# A nanobody against a bacterial aspartyl protease

The binder covers a surface of a bacterial aspartyl protease that includes a loop bearing proline and phenylalanine, a hydrophobic patch built largely from strands, and a loop running through aspartate, threonine and glycine. All structures and binding outcomes here are computed predictions, not assay measurements.

Target: MGITNATLKMKNPVDPSRIFEGIFLVDTGAQYSVLPRRVWEQLGLKPQRTQKFSLADGTVIERPIGSAFVEFKDVESATQVVLGEEGDSAILGVVTLETFGLVMNPFTRELLPAHLML

Starting nanobody: QVQLVESGGGLVQAGGSLRLSCAASGFISSIEYMAWFRRAPGKEREFVAAIHWRGPKIFYTDSVKGRFTISRDHAKNTVSLQMNSLRPEDTAVYYCAAKGFSPRGLRRIEEIYWGQGTRVTVSA

Numbering is sequential along each chain and follows no antibody scheme. Each mutant is made from the current lead, initially the starting nanobody.

## CDR3 and the target's Gly29 and Phe107 loops

The first mutant is Ser29→Phe + Lys99→Gln + Phe101→Pro + Arg104→Gly. Binder Lys99 lies against target Pro106 and Phe107, hydrogen-bonding to the proline's backbone, and Phe101 rests on target Gly29; Ser29 and Arg104 have no steady partner. Predicted binding is greatly reduced. The mutant cannot be placed reliably, but proline may distort CDR3.

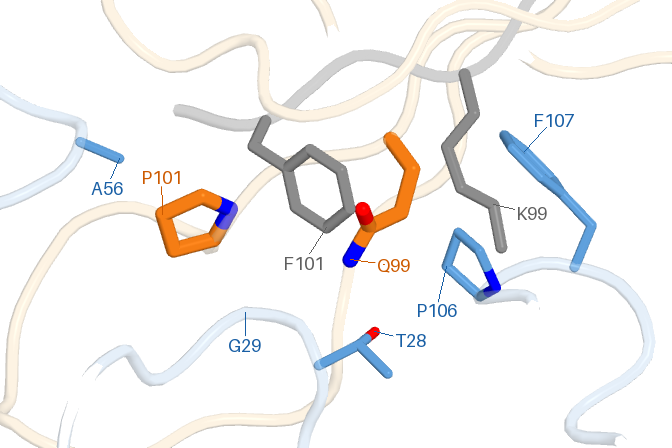
Lys99→Gln and Phe101→Pro, with old side chains gray, new ones orange, and target residues, including Gly29, Pro106 and Phe107, blue. Throughout, dashed lines are the polar contacts of just the one model drawn; some don't hold up in repeat predictions, and the text doesn't count them.

In Arg104→Ala + Gly105→Trp + Arg108→Leu, binder Gly105 starts out grazing target Leu55 and Ile61, and Arg108 hydrogen-bonds to the backbone of target Gly29. As modeled, the changes appear to impair binding. No dependable pose emerges; tryptophan may be too large for the glycine's place.

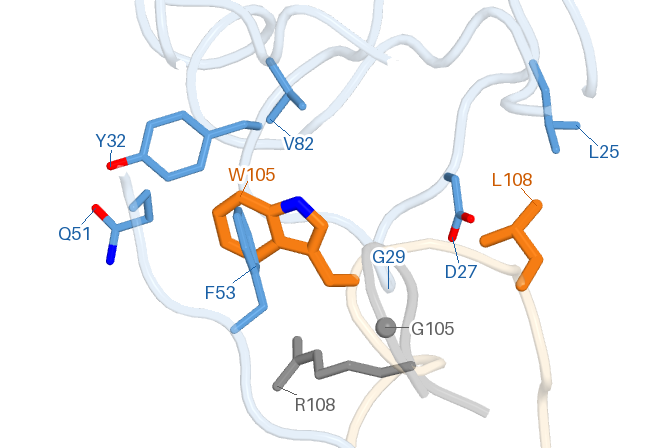
Gly105→Trp and Arg108→Leu laid onto the lead's pose, near target Leu25, Gly29 and Phe53.

Tyr33→Glu + Ala35→Val + Phe59→Leu + Arg104→Tyr alters binder Tyr33 and Ala35, which both meet target Phe107, and Phe59, which covers target Val103 through Pro106 and Leu112. The mutant is expected to bind far more weakly than the current lead. Its placement is uncertain, but glutamate plausibly makes a poor neighbor for a nonpolar ring.

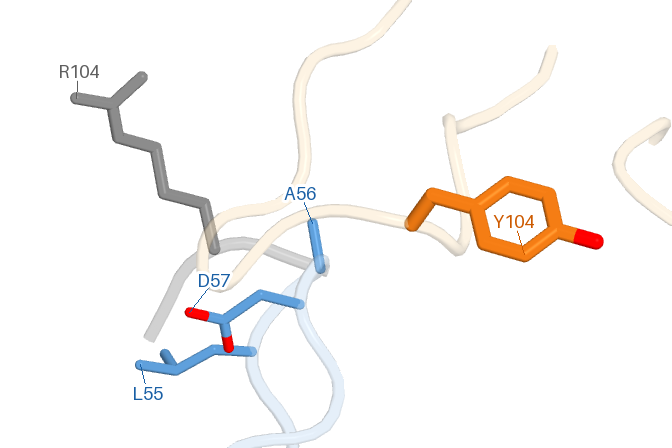
Arg104→Tyr laid onto the lead's pose, near target Leu55, Ala56 and Asp57.

Next is Gly105→Ala + Leu106→Asp + Arg108→Tyr + Glu110→Arg. Binder Leu106 sits against target Val34 and Phe53, while Glu110 lies near the similarly charged target Asp27. The mutant probably binds less strongly, according to the prediction. Its contacts are unresolved, though putting aspartate on a hydrophobic patch could outweigh any relief of charge repulsion.

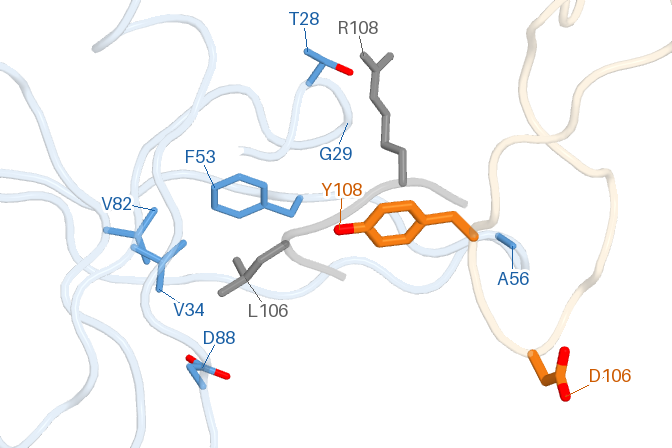
Leu106→Asp and Arg108→Tyr laid onto the lead's pose, near target Gly29, Val34 and Phe53.

Tyr33→Phe + Arg104→Lys + Gly105→Asn + Arg108→Trp again involves the binder's contacts with target Phe107, Leu55 and Gly29. Given these changes, the binder is predicted to bind worse. It finds no clear pose. The first two changes are conservative, so suspicion falls on those at 105 and 108.

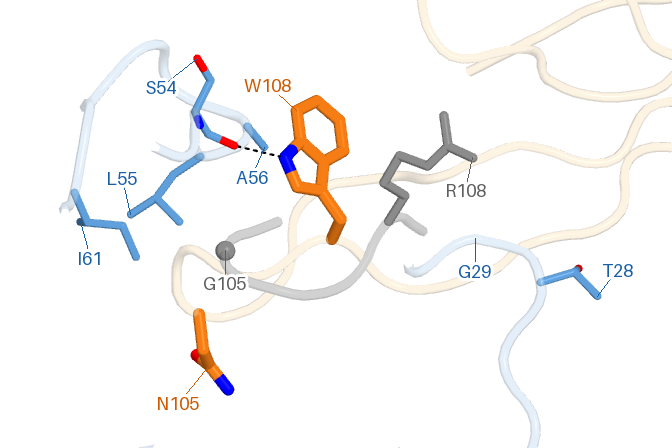
Arg108→Trp and Gly105→Asn, with target Gly29, Ser54, Leu55 and Ile61.

## CDR2 and the target surface around Val103

Phe59→Leu + Gly105→Pro + Arg108→Lys replaces the CDR2 ring over target Val103, the glycine near target Leu55 and the arginine on target Gly29. Computed binding drops sharply. With no trustworthy pose, the lost ring and a stiffened CDR3 are both possible causes.

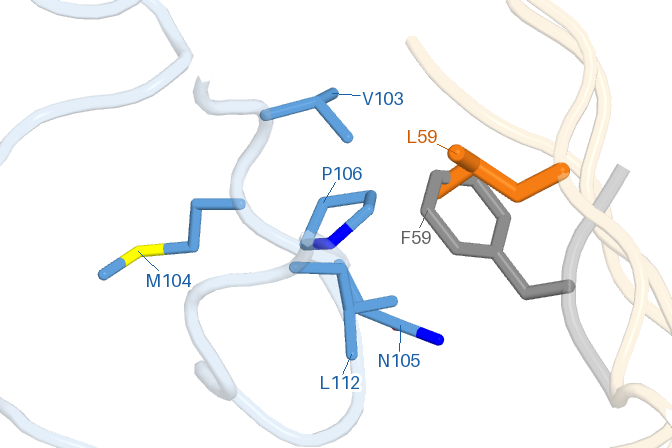
Phe59→Leu, with target Val103 through Pro106 and Leu112.

Ser29→Phe + Gly55→Arg + Gly100→Val changes a residue in each CDR, none in steady contact with the target. Modeled binding appears essentially unaffected, and the changes are not kept. Binder Arg55 forms a salt bridge with target Glu98, on a helix, while the other new residues find no partner. The bridge may gain little over leaving both charges in water.

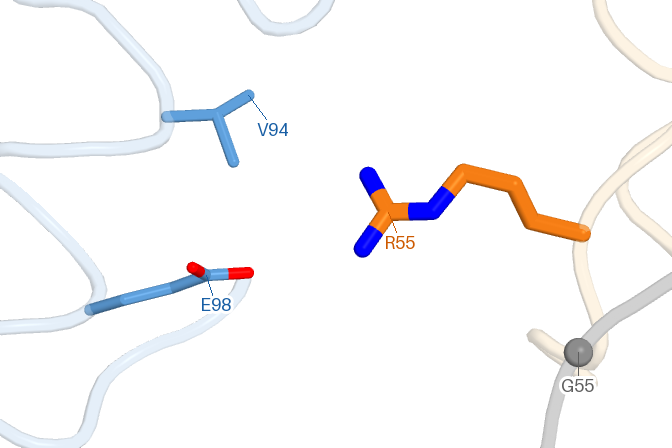
Gly55→Arg, with target Val94 and Glu98.

Met34→Gly + Phe59→Tyr + Arg108→Leu removes a CDR1 methionine that brushes target Phe107 and alters the residues on target Val103 and Gly29. The mutant is expected to show weaker binding than the current lead. No firm contacts can be read, though glycine may loosen the nanobody's fold.

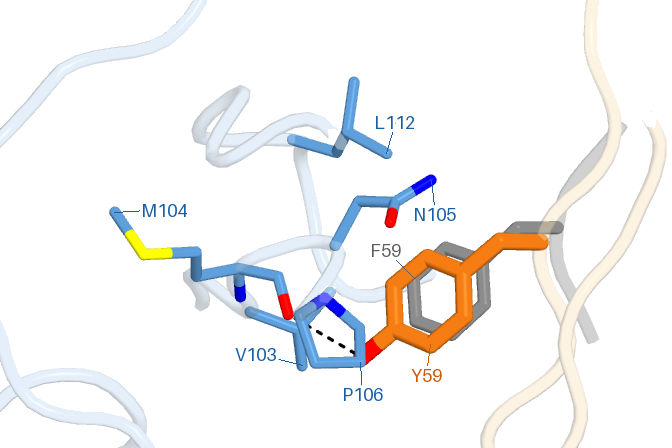
Phe59→Tyr, with target Val103, Asn105 and Leu112.

Phe59→Leu + Arg107→Gln + Arg108→Gly replaces the same CDR2 ring and the CDR3 arginines lying on target Ile91 and Gly29. By prediction, the mutant probably binds much less strongly. Its pose is unsettled; smaller side chains may give up packing at several sites together.

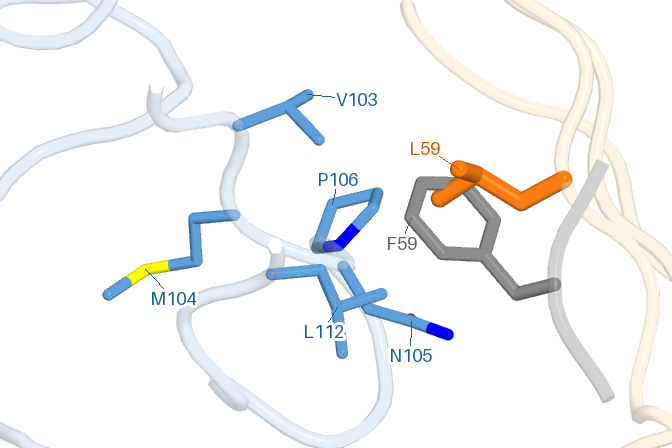
Phe59→Leu, with target Val103, Met104, Pro106 and Leu112.

## CDR3 along the target's Phe53 strand

In Lys57→Ile + Lys99→Asn + Leu106→Ile + Arg108→Asn, the old CDR2 lysine touches target Val103 and pairs with target Glu98. The CDR3 residues meet target Pro106, Phe53 and Gly29, respectively. With these changes the binder is predicted to bind far better, and it becomes the current lead.

Ile57, Asn99 and Ile106 keep their predecessors' packing partners, although the lysines' salt bridge and hydrogen bond go, and binder Phe59 leaves target Met104 and Pro106. Backbone-to-backbone hydrogen bonds now join binder Asn108 to target Gly29 and binder Gly105 to target Ser54. Binder Phe101 also reaches target Thr28, and Pro103 reaches target Ser54. The changes together seem to let CDR3 settle closer.

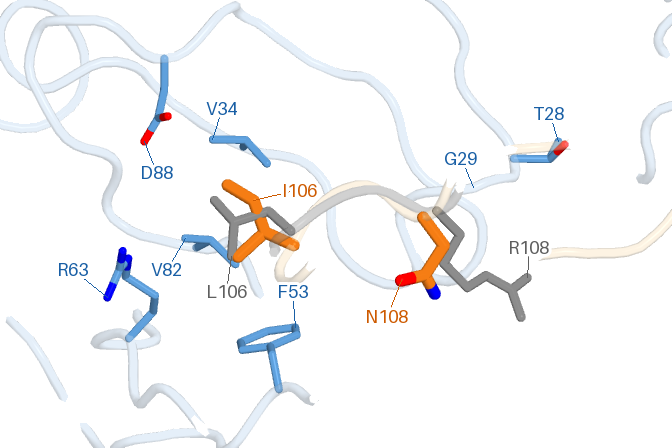
Leu106→Ile and Arg108→Asn, with target Gly29, Val34, Phe53 and Val82.

Ala35→Val + Phe59→His + Gly105→Phe changes the alanine against target Phe107, the ring on target Val103, and the glycine bonded to target Ser54. Set against the current lead, this is a far weaker predicted binder. It cannot be positioned with confidence; added bulk at 35 or 105 may crowd the interface, and histidine is more polar than phenylalanine.

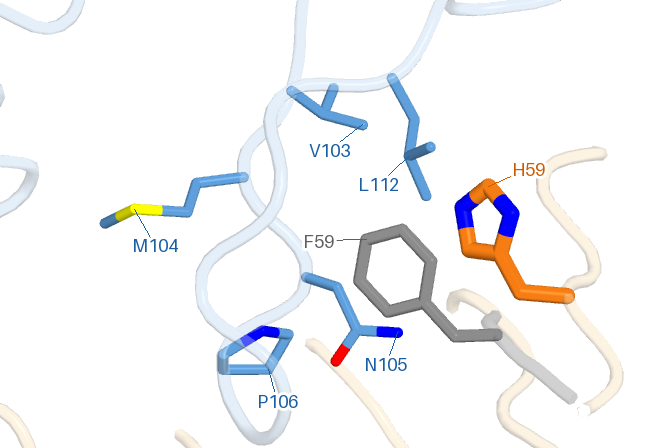
Phe59→His, with target Val103, Asn105 and Leu112.

In Ser29→Tyr + Ser102→Ile + Asn108→Asp, neither serine has a steady contact, and Asn108 holds the backbone bond to target Gly29. The mutant is a stronger predicted binder and takes over as the lead. Asp108 keeps that bond and also packs against the glycine, Ile102 just reaches target Ala56, and Tyr29 stays free. A closer fit may help, but these small differences do not clearly explain the gain.

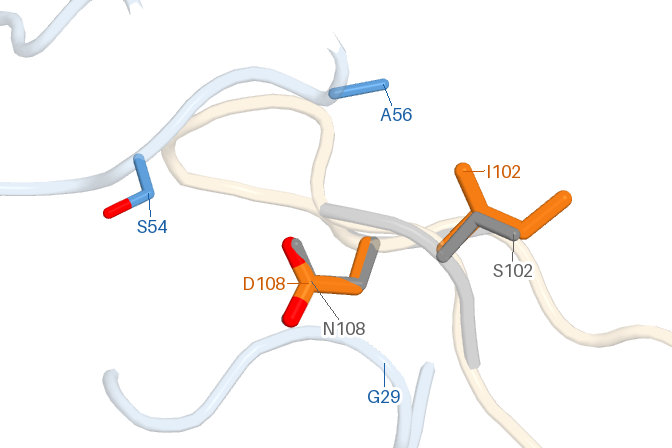
Asn108→Asp and Ser102→Ile, with target Gly29, Ser54 and Ala56.

## Polar contacts at target Asp27, Thr28 and Glu98

Before Glu32→Arg + Gly55→Arg + Phe101→Leu, binder Glu32 in CDR1 grazes target Pro106, Gly55 is free, and Phe101 covers target Thr28 and Gly29. Predicted binding improves, and this mutant becomes the current lead.

Arg32 lies against target Thr28 and hydrogen-bonds to its backbone, Arg55 pairs with target Glu98, and Leu101 only skims target Gly29. Binder Glu110 gains a hydrogen bond to target Thr28, and Arg104 a backbone bond to target Ser54. Since the earlier mutant with Arg55 shows no gain, the bonds around target Thr28 may matter more, though no mutant isolates them.

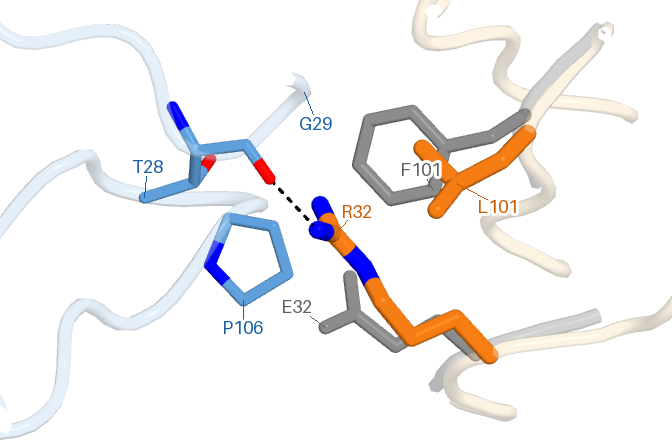
Glu32→Arg and Phe101→Leu, with target Thr28, Gly29 and Pro106.

Tyr29→Arg + Arg32→Leu + Arg55→Glu + Ile112→Met replaces a free tyrosine, the arginines on target Thr28 and Glu98, and a CDR3 isoleucine on target Phe107. The modeled changes appear to impair binding. Met112 keeps its packing, but positions 29, 32 and 55 have no steady partner, and binder Glu110 slips off target Gly29. Leucine's side chain cannot hydrogen-bond and glutamate cannot pair with another acid, which may explain the loss.

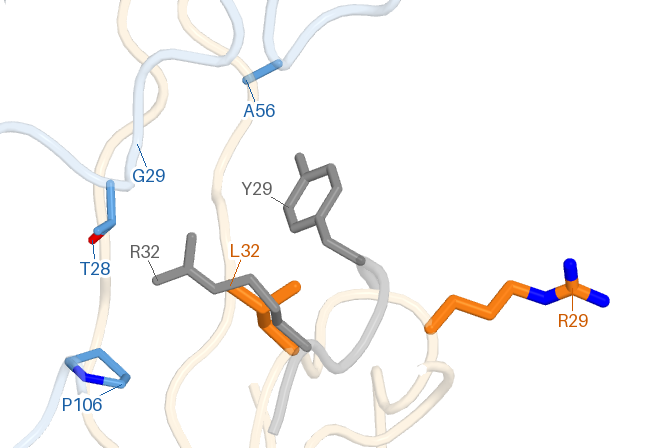
Arg32→Leu and Tyr29→Arg, with target Thr28, Gly29, Ala56 and Pro106.

Tyr29→Ser + Arg32→Glu + Asn99→Glu + Asp108→Arg alters the free tyrosine and the residues on target Thr28, Phe107 and Gly29, respectively. The mutant is expected to show far weaker binding than the current lead. Glu99 retains its packing and Arg108 even adds a hydrogen bond to target Gly29. However, binder positions 32 and 110 both lose target Thr28, and Arg104 loses its bond to target Ser54. The added bond apparently cannot replace that network.

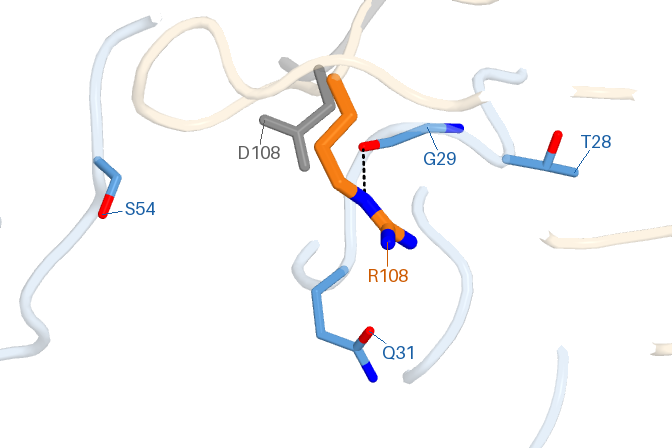
Asp108→Arg, with target Thr28, Gly29, Gln31 and Ser54.

In Arg55→Asn + Leu101→Ile + Arg107→Ile, the old arginines form salt bridges with target Glu98 and Asp27, respectively, and the leucine skims target Gly29. Given these changes, the binder is predicted to bind much worse. Ile107 still rests on target Ile91, but Asn55 and Ile101 have no steady contact. Losing the salt bridges is the likely cost.

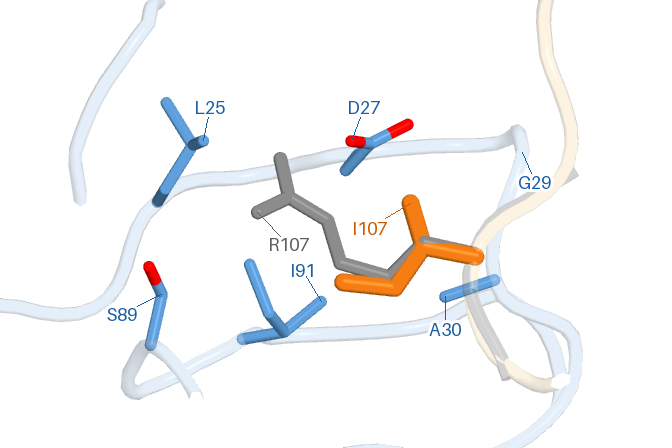
Arg107→Ile, with target Leu25, Asp27 and Ile91.

## The interface as a whole

The best design is the lead produced by Glu32→Arg + Gly55→Arg + Phe101→Leu, and it is predicted to bind far better than the starting nanobody. It also carries Tyr29, Ile57, Asn99, Ile102, Ile106 and Asp108.

Final nanobody: QVQLVESGGGLVQAGGSLRLSCAASGFIYSIRYMAWFRRAPGKEREFVAAIHWRRPIIFYTDSVKGRFTISRDHAKNTVSLQMNSLRPEDTAVYYCAANGLIPRGIRDIEEIYWGQGTRVTVSA

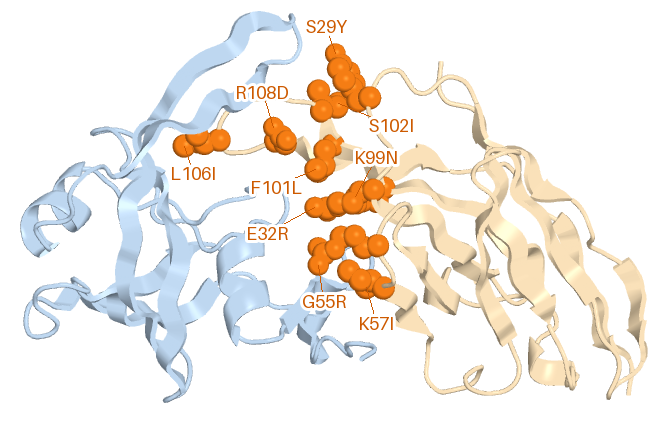
The final complex, with the target pale blue, the binder pale orange, and side chains that differ from the start as orange spheres.

The predictions favor a largely nonpolar cradle for target Phe107, formed by binder Tyr33, Ala35, Phe37, Phe47, Ala50 and Ile112, with Asn99 alongside. They also favor hydrophobic Ile57 and Phe59 on target Val103, and Ile106 against target Val34, Phe53 and Val82.

In CDR3 they favor backbone bonds to target Ser54, Ala56 and Gly29, with glycine at binder position 105 and a short polar residue, asparagine or aspartate, at 108. The preferred charged residues are binder Arg32 and Glu110 at target Thr28, Arg55 at target Glu98, and Arg107 at target Asp27.

The predictions disfavor replacing binder Phe59 or Gly105, enlarging Ala35, charging position 106, placing bulky hydrophobic residues at 108, or removing the arginines at 32, 55 and 107. Every mutant combines several changes, so each single-position preference remains an inference.